# Editing a nanobody against the protease Prp

The target is Prp, a ribosomal processing cysteine protease from Bacillota, and the binder is a nanobody.

Target sequence: MIDIKVERRRKEFVITITGHAQYAEPGKDIVCSAISALFENLIQSIEELTGACIYHDQTEGWHQIYGNHAEDDAILLVESFRLGCMSIASAYPDHVQCAYMKKG

Starting nanobody: QVQLQESGGGLVQAGGSLRLSCAASGHTDDIAIVGWFRQAPGKEREFVGAIILEIEKISYADSVKDRFTISRDNAKNTVYLEMNNLKPEDTAVYYCAAEDRPYNDLGSASIYSYWGQGTQVTVSS

This is the structural model for those sequences.
């Protein structure tokens, strides 16, 4: 199962993705591919379209973004990512779950 | 805007331990990363290790990663460098540095906007 955690506080955010969908074999898993495409698009969009600064790490079974100085444009992209992940989780509830946590 | 003060340096015998502190003051809510660097006489400043505070991601230089540990005390706005099994080649002035923005390459001194005054560590044989 893929576990997606989106955490937000003011102008900061942390996104953590762990696990595997186990929907199909590696290289043929459309659920893993869909989540990976959303994640990569988020990184590229924040870096190219906004002034937010990010750190990101991508290893097998572990993906993370930490960003700060996030204005409304970057926050909109994070929200767009969250909605896409929730849509996939609704379509494949045995393979993906998504949680949103707003801090203080 | 941010002031950094190192402490905890001194003279220690080889094999010994020291803990350095980097205390931050001023607009500390904005600090995203804290790094440790060192400079021996006649050598270039070298990266020791760094922490991304919000996610507690810690990176070390290869030369120290099995002997040094970075930690933090959120309540005191302080980052620590615990140095164990010290060797004469660890002798240097140790600097802490801070930056408000996260970067993937934490080992580049040029990304850090704020620097402490440094604290001397001397390891005798």
């Amino acid at each position: 199962m893929i576990d997606i955690k989106v955490e937000r506080r003011r102008k900061e955010f942390v996104i953590t993705i762990t696990g595997h969908a186990q929907y199909a074999e590696p290289g043929k898993d459309i659920v893993c591919s869909a989540i990976s495409a959303l994640f990569e698009n988020l990184i590229q969009s924040i870096e190219e379209l906004t002034g937010a600064c990010i750190y990101h790490d991508q290893t097998e079974g572990w993906h993370q973004i930490y960003g700060n100085h996030a204005e409304d444009d970057a926050i909109l992209l994070v929200e767009s990512f969250r909605l896409g992940c929730m849509s996939i989780a609704s379509a494949y509830p045995d393979h993906v779950q998504c949680a949103y946590m707003k801090k203080g | 805007q941010v002031q950094l003060q190192e402490s905890g340096g001194g003279l220690v015998q080889a094999g010994g331990s020291l803990r350095l502190s980097c205390a931050a003051s001023g607009h500390t809510d904005d600090i995203a990363i804290v790094g440790w660097f060192r400079q021996a006489p006649g050598k270039e400043r070298e990266f020791v290790g760094a922490i991304i505070l919000e996610i507690e991601k810690i990176s070390y230089a290869d030369s120290v990663k099995d002997r040094f540990t970075i930690s933090r005390d959120n309540a005191k706005n302080t980052v620590y460098l615990e140095m164990n099994n010290l060797k004469p080649e660890d002798t240097a002035v140790y600097y802490c540095a801070a930056e408000d923005r996260p970067y993937n390459d934490l080992g580049s001194a040029s990304i850090y906007s704020y620097w402490g005054q440094g604290t001397q560590v001397t390891v005798s044989s």

The site lies mostly on beta strands, taking in target residues E7, E12, V14, C53 through D57, Q64 and Y66 through N68, along with H69 in a loop. Numbering runs sequentially along each chain and follows no antibody scheme.

Every structure and binding outcome here is computed, not measured. Each candidate carries one edit to the running best, which at first is the starting nanobody.

## 1. N to K at position 104

Binder N104, in CDR3, rests against target Y55 and hydrogen-bonds to the backbone of target H56. Against the target, the lysine variant is predicted to perform far worse than the running best.

No reliable bound arrangement emerges, so its contacts are unknown. A long, charged lysine may be unable to replace the short amide's backbone bond.

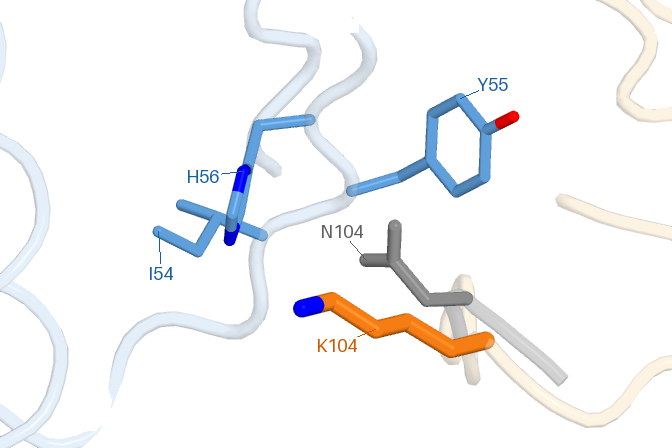
N to K at position 104 near target I54, Y55 and H56, with the old side chain gray, the new one orange and target residues blue. Each close-up shows one of several predicted models, with close polar atoms joined by dashes; the discussion ignores those that don't recur across predictions.

## 2. E to W at position 54

Binder E54, in CDR2, forms a salt bridge with target R9 and touches target Y66, but lies near the like charge of target E12. Once tryptophan is introduced, the modelled interaction is undermined.

The ring spreads over target R9, E12, F13, V14 and Y66. Broader contact apparently fails to make up for the lost salt bridge in these charged surroundings.

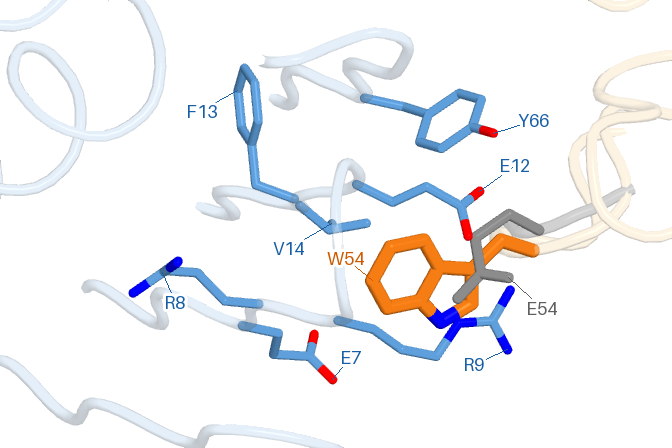
E to W at position 54, with target E7, R8, R9, E12, F13, V14 and Y66.

## 3. E to R at position 54

Binder E54 again starts out paired with target R9, close to E12 and against Y66. The arginine variant's predicted affinity rises above that of the running best, and this edit is carried forward.

R54 forms salt bridges with target E7 and E12 and lies along E12, V14 and Y66. Pairing with the glutamates seems to outweigh the new repulsion from target R9.

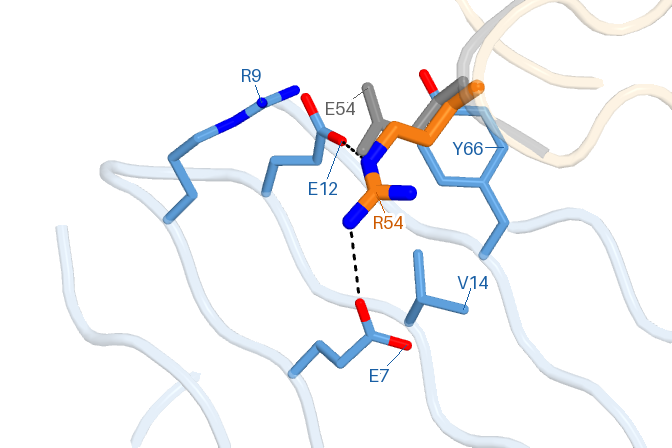
E to R at position 54, with target E7, R9, E12, V14 and Y66.

## 4. I to T at position 55

Binder I55, in CDR2, nestles among target V14, Y55, Q64 and Y66. With threonine here, the binder is expected to bind much less well.

Threonine keeps target Q64 and Y66 but loses V14 and Y55. Elsewhere, binder P102 gains a backbone hydrogen bond to target Y55, and binder L106 touches that tyrosine. These gains evidently cannot offset putting a smaller, polar group in a largely hydrophobic niche.

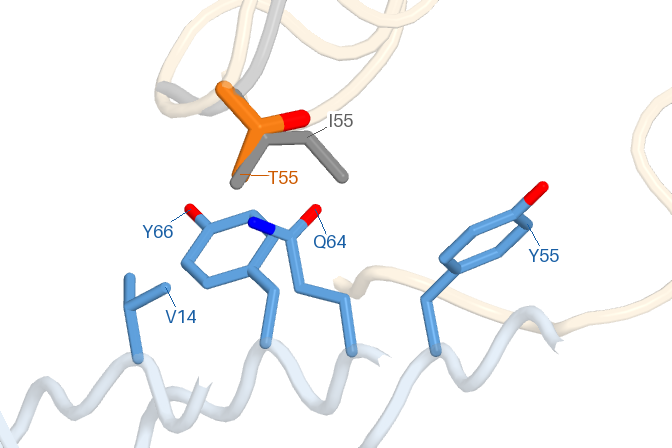
I to T at position 55, with target V14, Y55, Q64 and Y66.

## 5. I to K at position 52

Binder I52, in CDR2, sits against target Y55 and Y66. Relative to the running best, lysine is predicted to strongly disfavor complex formation.

The variant has no dependable modelled placement. A plausible cause is the cost of burying a charge where a hydrocarbon side chain met the aromatic rings.

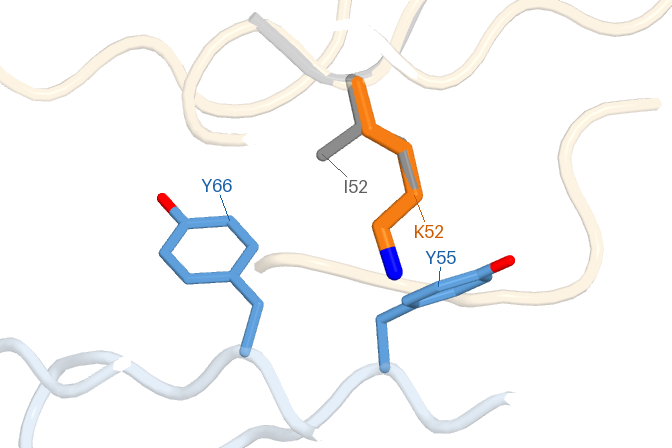
I to K at position 52, laid onto the earlier design's pose, with target Y55 and Y66.

## 6. P to Q at position 102

Binder P102, in CDR3, contacts target C53, I54, Y55, Y66 and N68. The glutamine variant's computed performance is far worse than that of the running best.

Q102 keeps target I54, Y55 and Y66 and makes a backbone hydrogen bond to N68. Binder N104 gains a backbone bond to target I54, but both Q102 and binder R101 lose target C53. Proline's compact, rigid ring probably shapes the loop in a way that extra hydrogen bonds cannot replace.

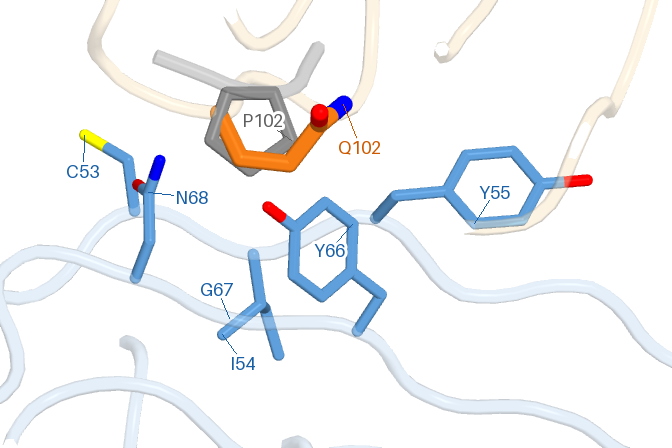
P to Q at position 102, with target C53, I54, Y55, Y66, G67 and N68.

## 7. R to S at position 101

Binder R101, in CDR3, leans on target C53 and H69. Once serine takes its place, the predicted interaction is preserved at about the same level, and the running best keeps arginine.

Serine still touches target C53. Binder D100 gains a backbone hydrogen bond to target H69, while binder P102 loses target N68. The long, charged side chain appears dispensable.

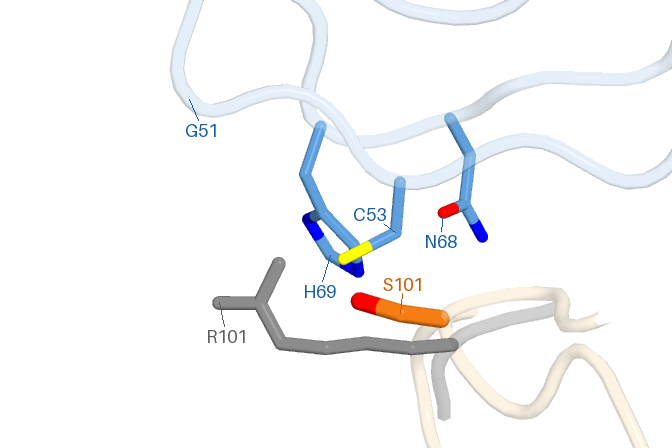
R to S at position 101, with target G51, C53, N68 and H69.

## 8. A to L at position 32

Binder A32, in CDR1, touches target Y66. The leucine variant's predicted affinity sinks far below that of the running best.

No trustworthy complex is obtained. Alanine may occupy a gap too tight for leucine, though there are no contacts to confirm this.

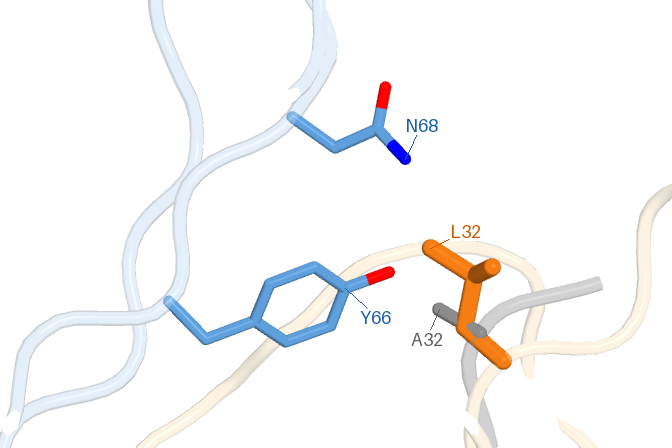
A to L at position 32, with target Y66 and N68.

## 9. R to K at position 54

Binder R54 bridges to target E7 and E12 and touches V14 and Y66. With lysine here, the binder is expected to bind about equally well, so arginine stays.

K54 retains the target E12 salt bridge and the contacts with V14 and Y66, but not the bridge to E7. A long, positive side chain reaching E12 seems to be enough.

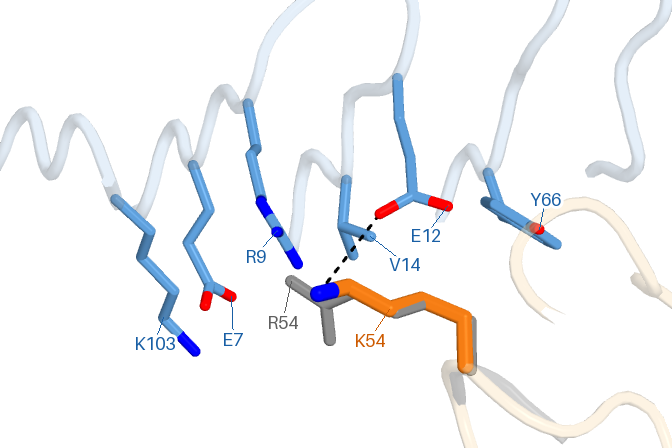
R to K at position 54, with target E7, R9, E12, V14, Y66 and K103.

## 10. I to F at position 52

Binder I52 lies against the rings of target Y55 and Y66. Relative to the running best, phenylalanine seems to disfavor the modelled complex.

F52 touches the same tyrosines, and binder P102 gains a backbone hydrogen bond to target Y55, so the contacts do not explain the decline. Given the lysine result, this spot may need both nonpolar character and isoleucine's shape.

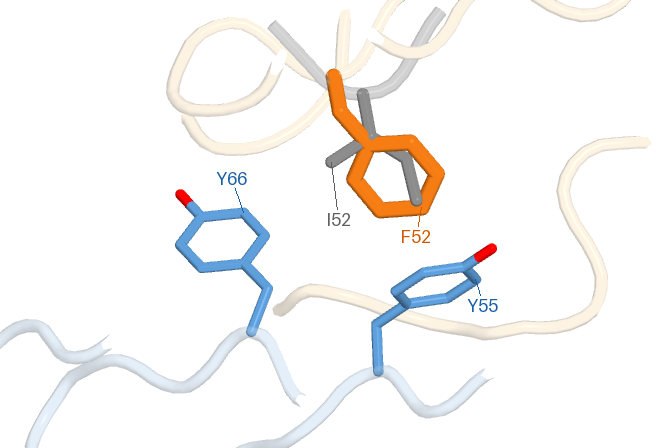
I to F at position 52, with target Y55 and Y66.

## 11. N to I at position 104

Binder N104 touches target Y55 and H56 and hydrogen-bonds to the H56 backbone. Against the target, the isoleucine variant is predicted to perform worse than the running best.

I104 still touches both residues, but its side chain cannot hydrogen-bond. Losing that bond is the likely cost.

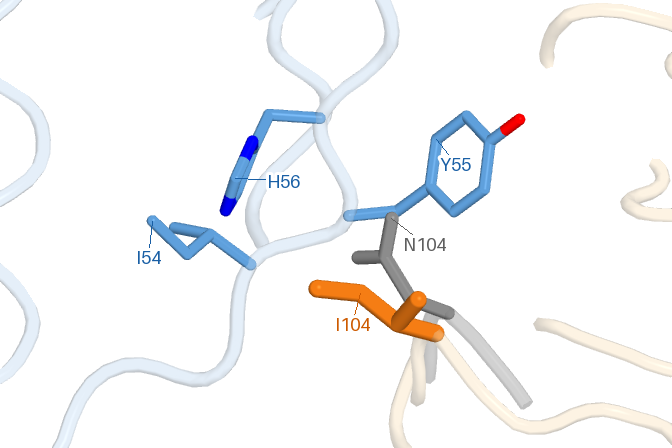
N to I at position 104, with target I54, Y55 and H56.

## 12. Y to R at position 103

Binder Y103, in CDR3, only grazes target I54 and Y55. Once arginine is introduced, the computed interaction is strengthened, and this candidate becomes the running best.

R103 brushes the same residues just as lightly, so direct contacts do not explain the gain. Longer-range electrostatics or a change in loop shape could contribute.

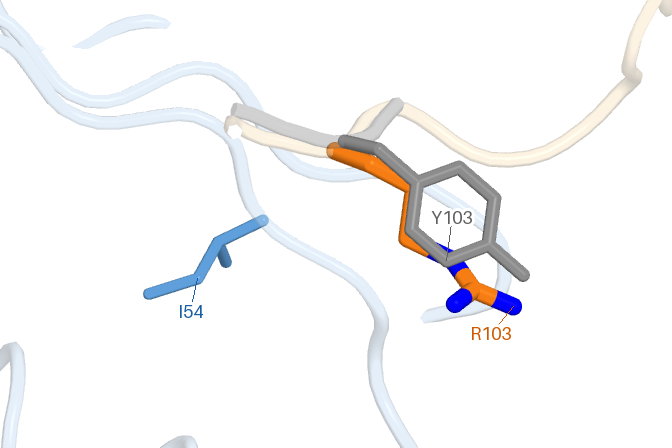
Y to R at position 103, with target I54.

## 13. I to V at position 55

Binder I55 fits among target V14, Y55, Q64 and Y66. The valine variant's predicted affinity stays roughly level with the running best, which retains isoleucine.

Valine keeps all these contacts. Since it is close to threonine in size and shape, threonine's earlier drop probably reflects polarity more than size.

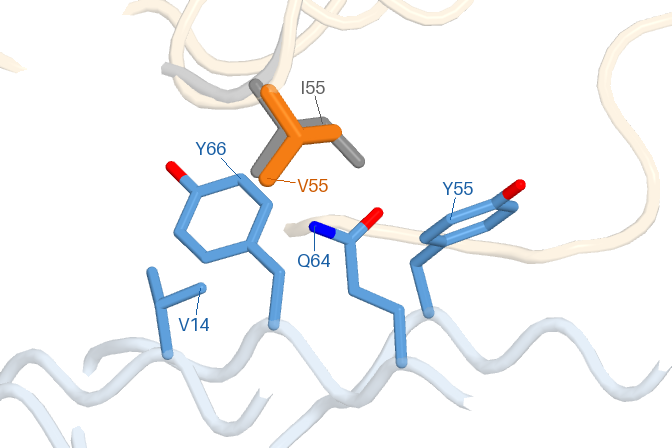
I to V at position 55, with target V14, Y55, Q64 and Y66.

## 14. R to M at position 54

Binder R54 pairs with target E7 and E12 while lying across V14 and Y66. With methionine here, the binder is expected to bind less well.

M54 keeps only target Y66, although binder K57 gains a salt bridge with target D57. Methionine is long and flexible like lysine but neutral, which suggests that length without charge is insufficient.

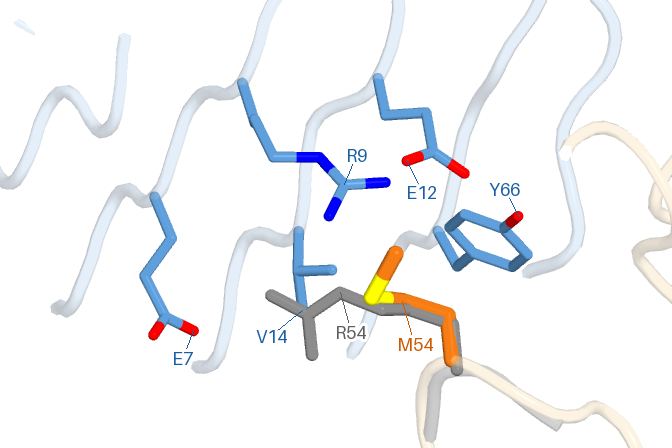
R to M at position 54, with target E7, R9, E12, V14 and Y66.

## 15. N to L at position 104

Binder N104 meets target Y55 and bonds to the backbone of target H56. Relative to the running best, leucine is predicted to strongly disfavor complex formation.

L104 touches both residues without the hydrogen bond, and binder K57 gains a salt bridge with target D57. Leucine resembles asparagine in outline, which points to the amide itself as important. The contacts do not show why the drop is steeper than with isoleucine.

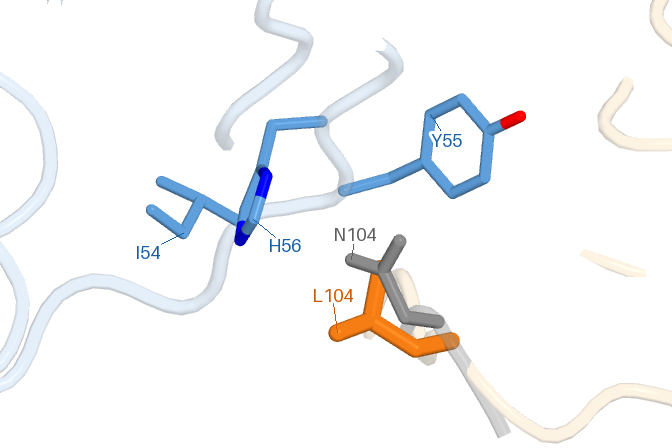
N to L at position 104, with target I54, Y55 and H56.

## 16. D to S at position 30

Binder D30, in CDR1, makes only glancing contact with target N68. The serine variant's computed performance is on par with the running best, and the edit is not kept.

S30 has no persistent contact with the target. This position probably lies too far out to matter much.

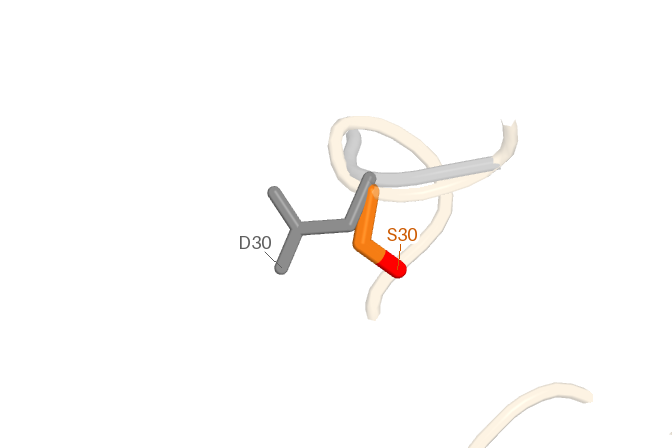
D to S at position 30, with no target residue close enough to be drawn.

## 17. R to E at position 54

Binder R54 holds salt bridges to target E7 and E12 and contacts V14 and Y66. Once the starting glutamate is restored, the predicted interaction is undermined.

E54 touches only target Y66 and again faces the like charge of E12. The preference for a positive charge thus appears to hold with binder R103 present.

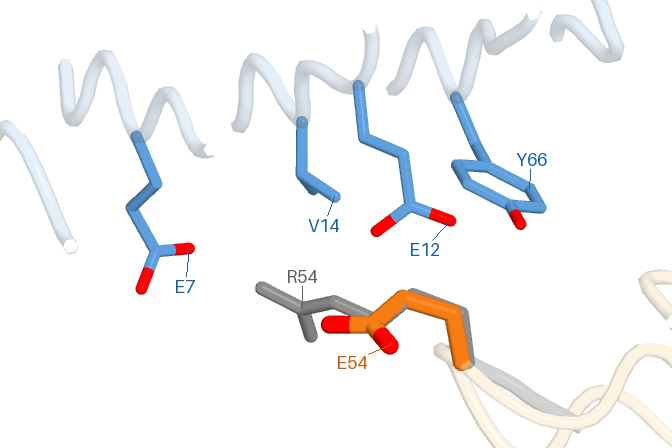
R to E at position 54, with target E7, E12, V14 and Y66.

## 18. I to Y at position 55

Binder I55 occupies the niche formed by target V14, Y55, Q64 and Y66. The tyrosine variant's predicted affinity falls far below that of the running best.

The new tyrosine hydrogen-bonds to target Q64 and touches target Y55 and Y66, but loses V14. Binder R54 no longer lies along target E12, and binder K57 leaves target Y55 while gaining a salt bridge with target D57. The bulky ring probably displaces its neighbors.

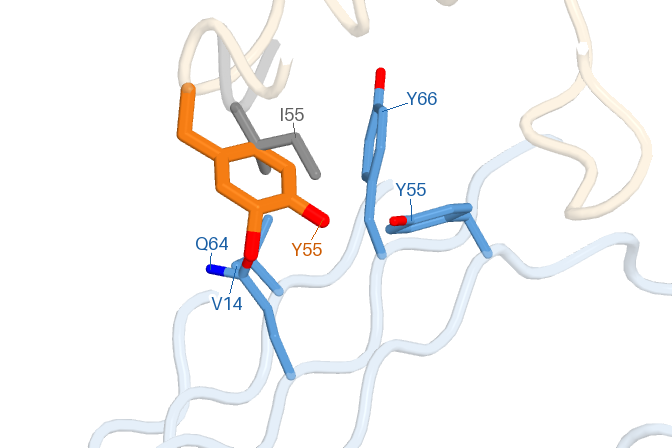
I to Y at position 55, with target V14, Y55, Q64 and Y66.

## The resulting design

The overall best is candidate 12, combining E to R at position 54 with Y to R at position 103. It is predicted to bind far better than the starting nanobody, and its modelled interface is moderately confident.

Final nanobody: QVQLQESGGGLVQAGGSLRLSCAASGHTDDIAIVGWFRQAPGKEREFVGAIILRIEKISYADSVKDRFTISRDNAKNTVYLEMNNLKPEDTAVYYCAAEDRPRNDLGSASIYSYWGQGTQVTVSS

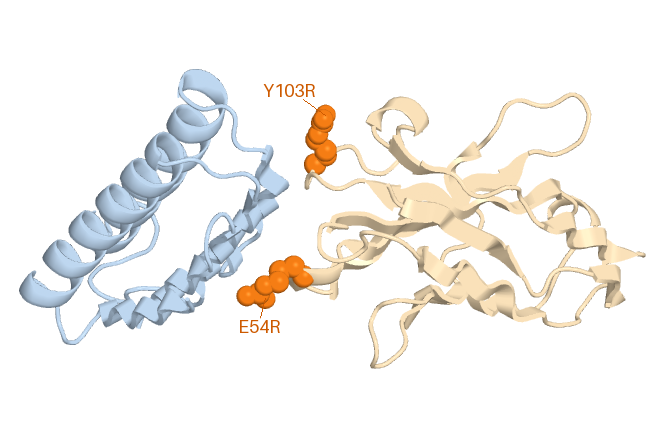
The whole final complex, with the target pale blue, the binder pale orange and side chains that differ from the start as orange spheres.

## What this target wants from a binder

The predictions favor close-fitting, nonpolar side chains around target Y55 and Y66: alanine at binder position 32, isoleucine at 52, and isoleucine or valine at 55. Larger replacements fare worse at each, as do a charge at 52 and a hydroxyl at 55.

At binder position 54, they favor arginine or lysine facing target E12 and E7 over acidic or hydrophobic residues.

In CDR3, they favor proline at 102 against target C53, I54 and Y66, and asparagine at 104 for its bond to the target H56 backbone. Glutamine at 102 and lysine, isoleucine or leucine at 104 are best avoided. Arginine is preferred to tyrosine at 103 for reasons that remain unclear, while binder positions 30 and 101 tolerate serine.

Overall, suitable charge and shape appear to count for more than added contacts, since several candidates gain hydrogen bonds or salt bridges and still lose predicted affinity.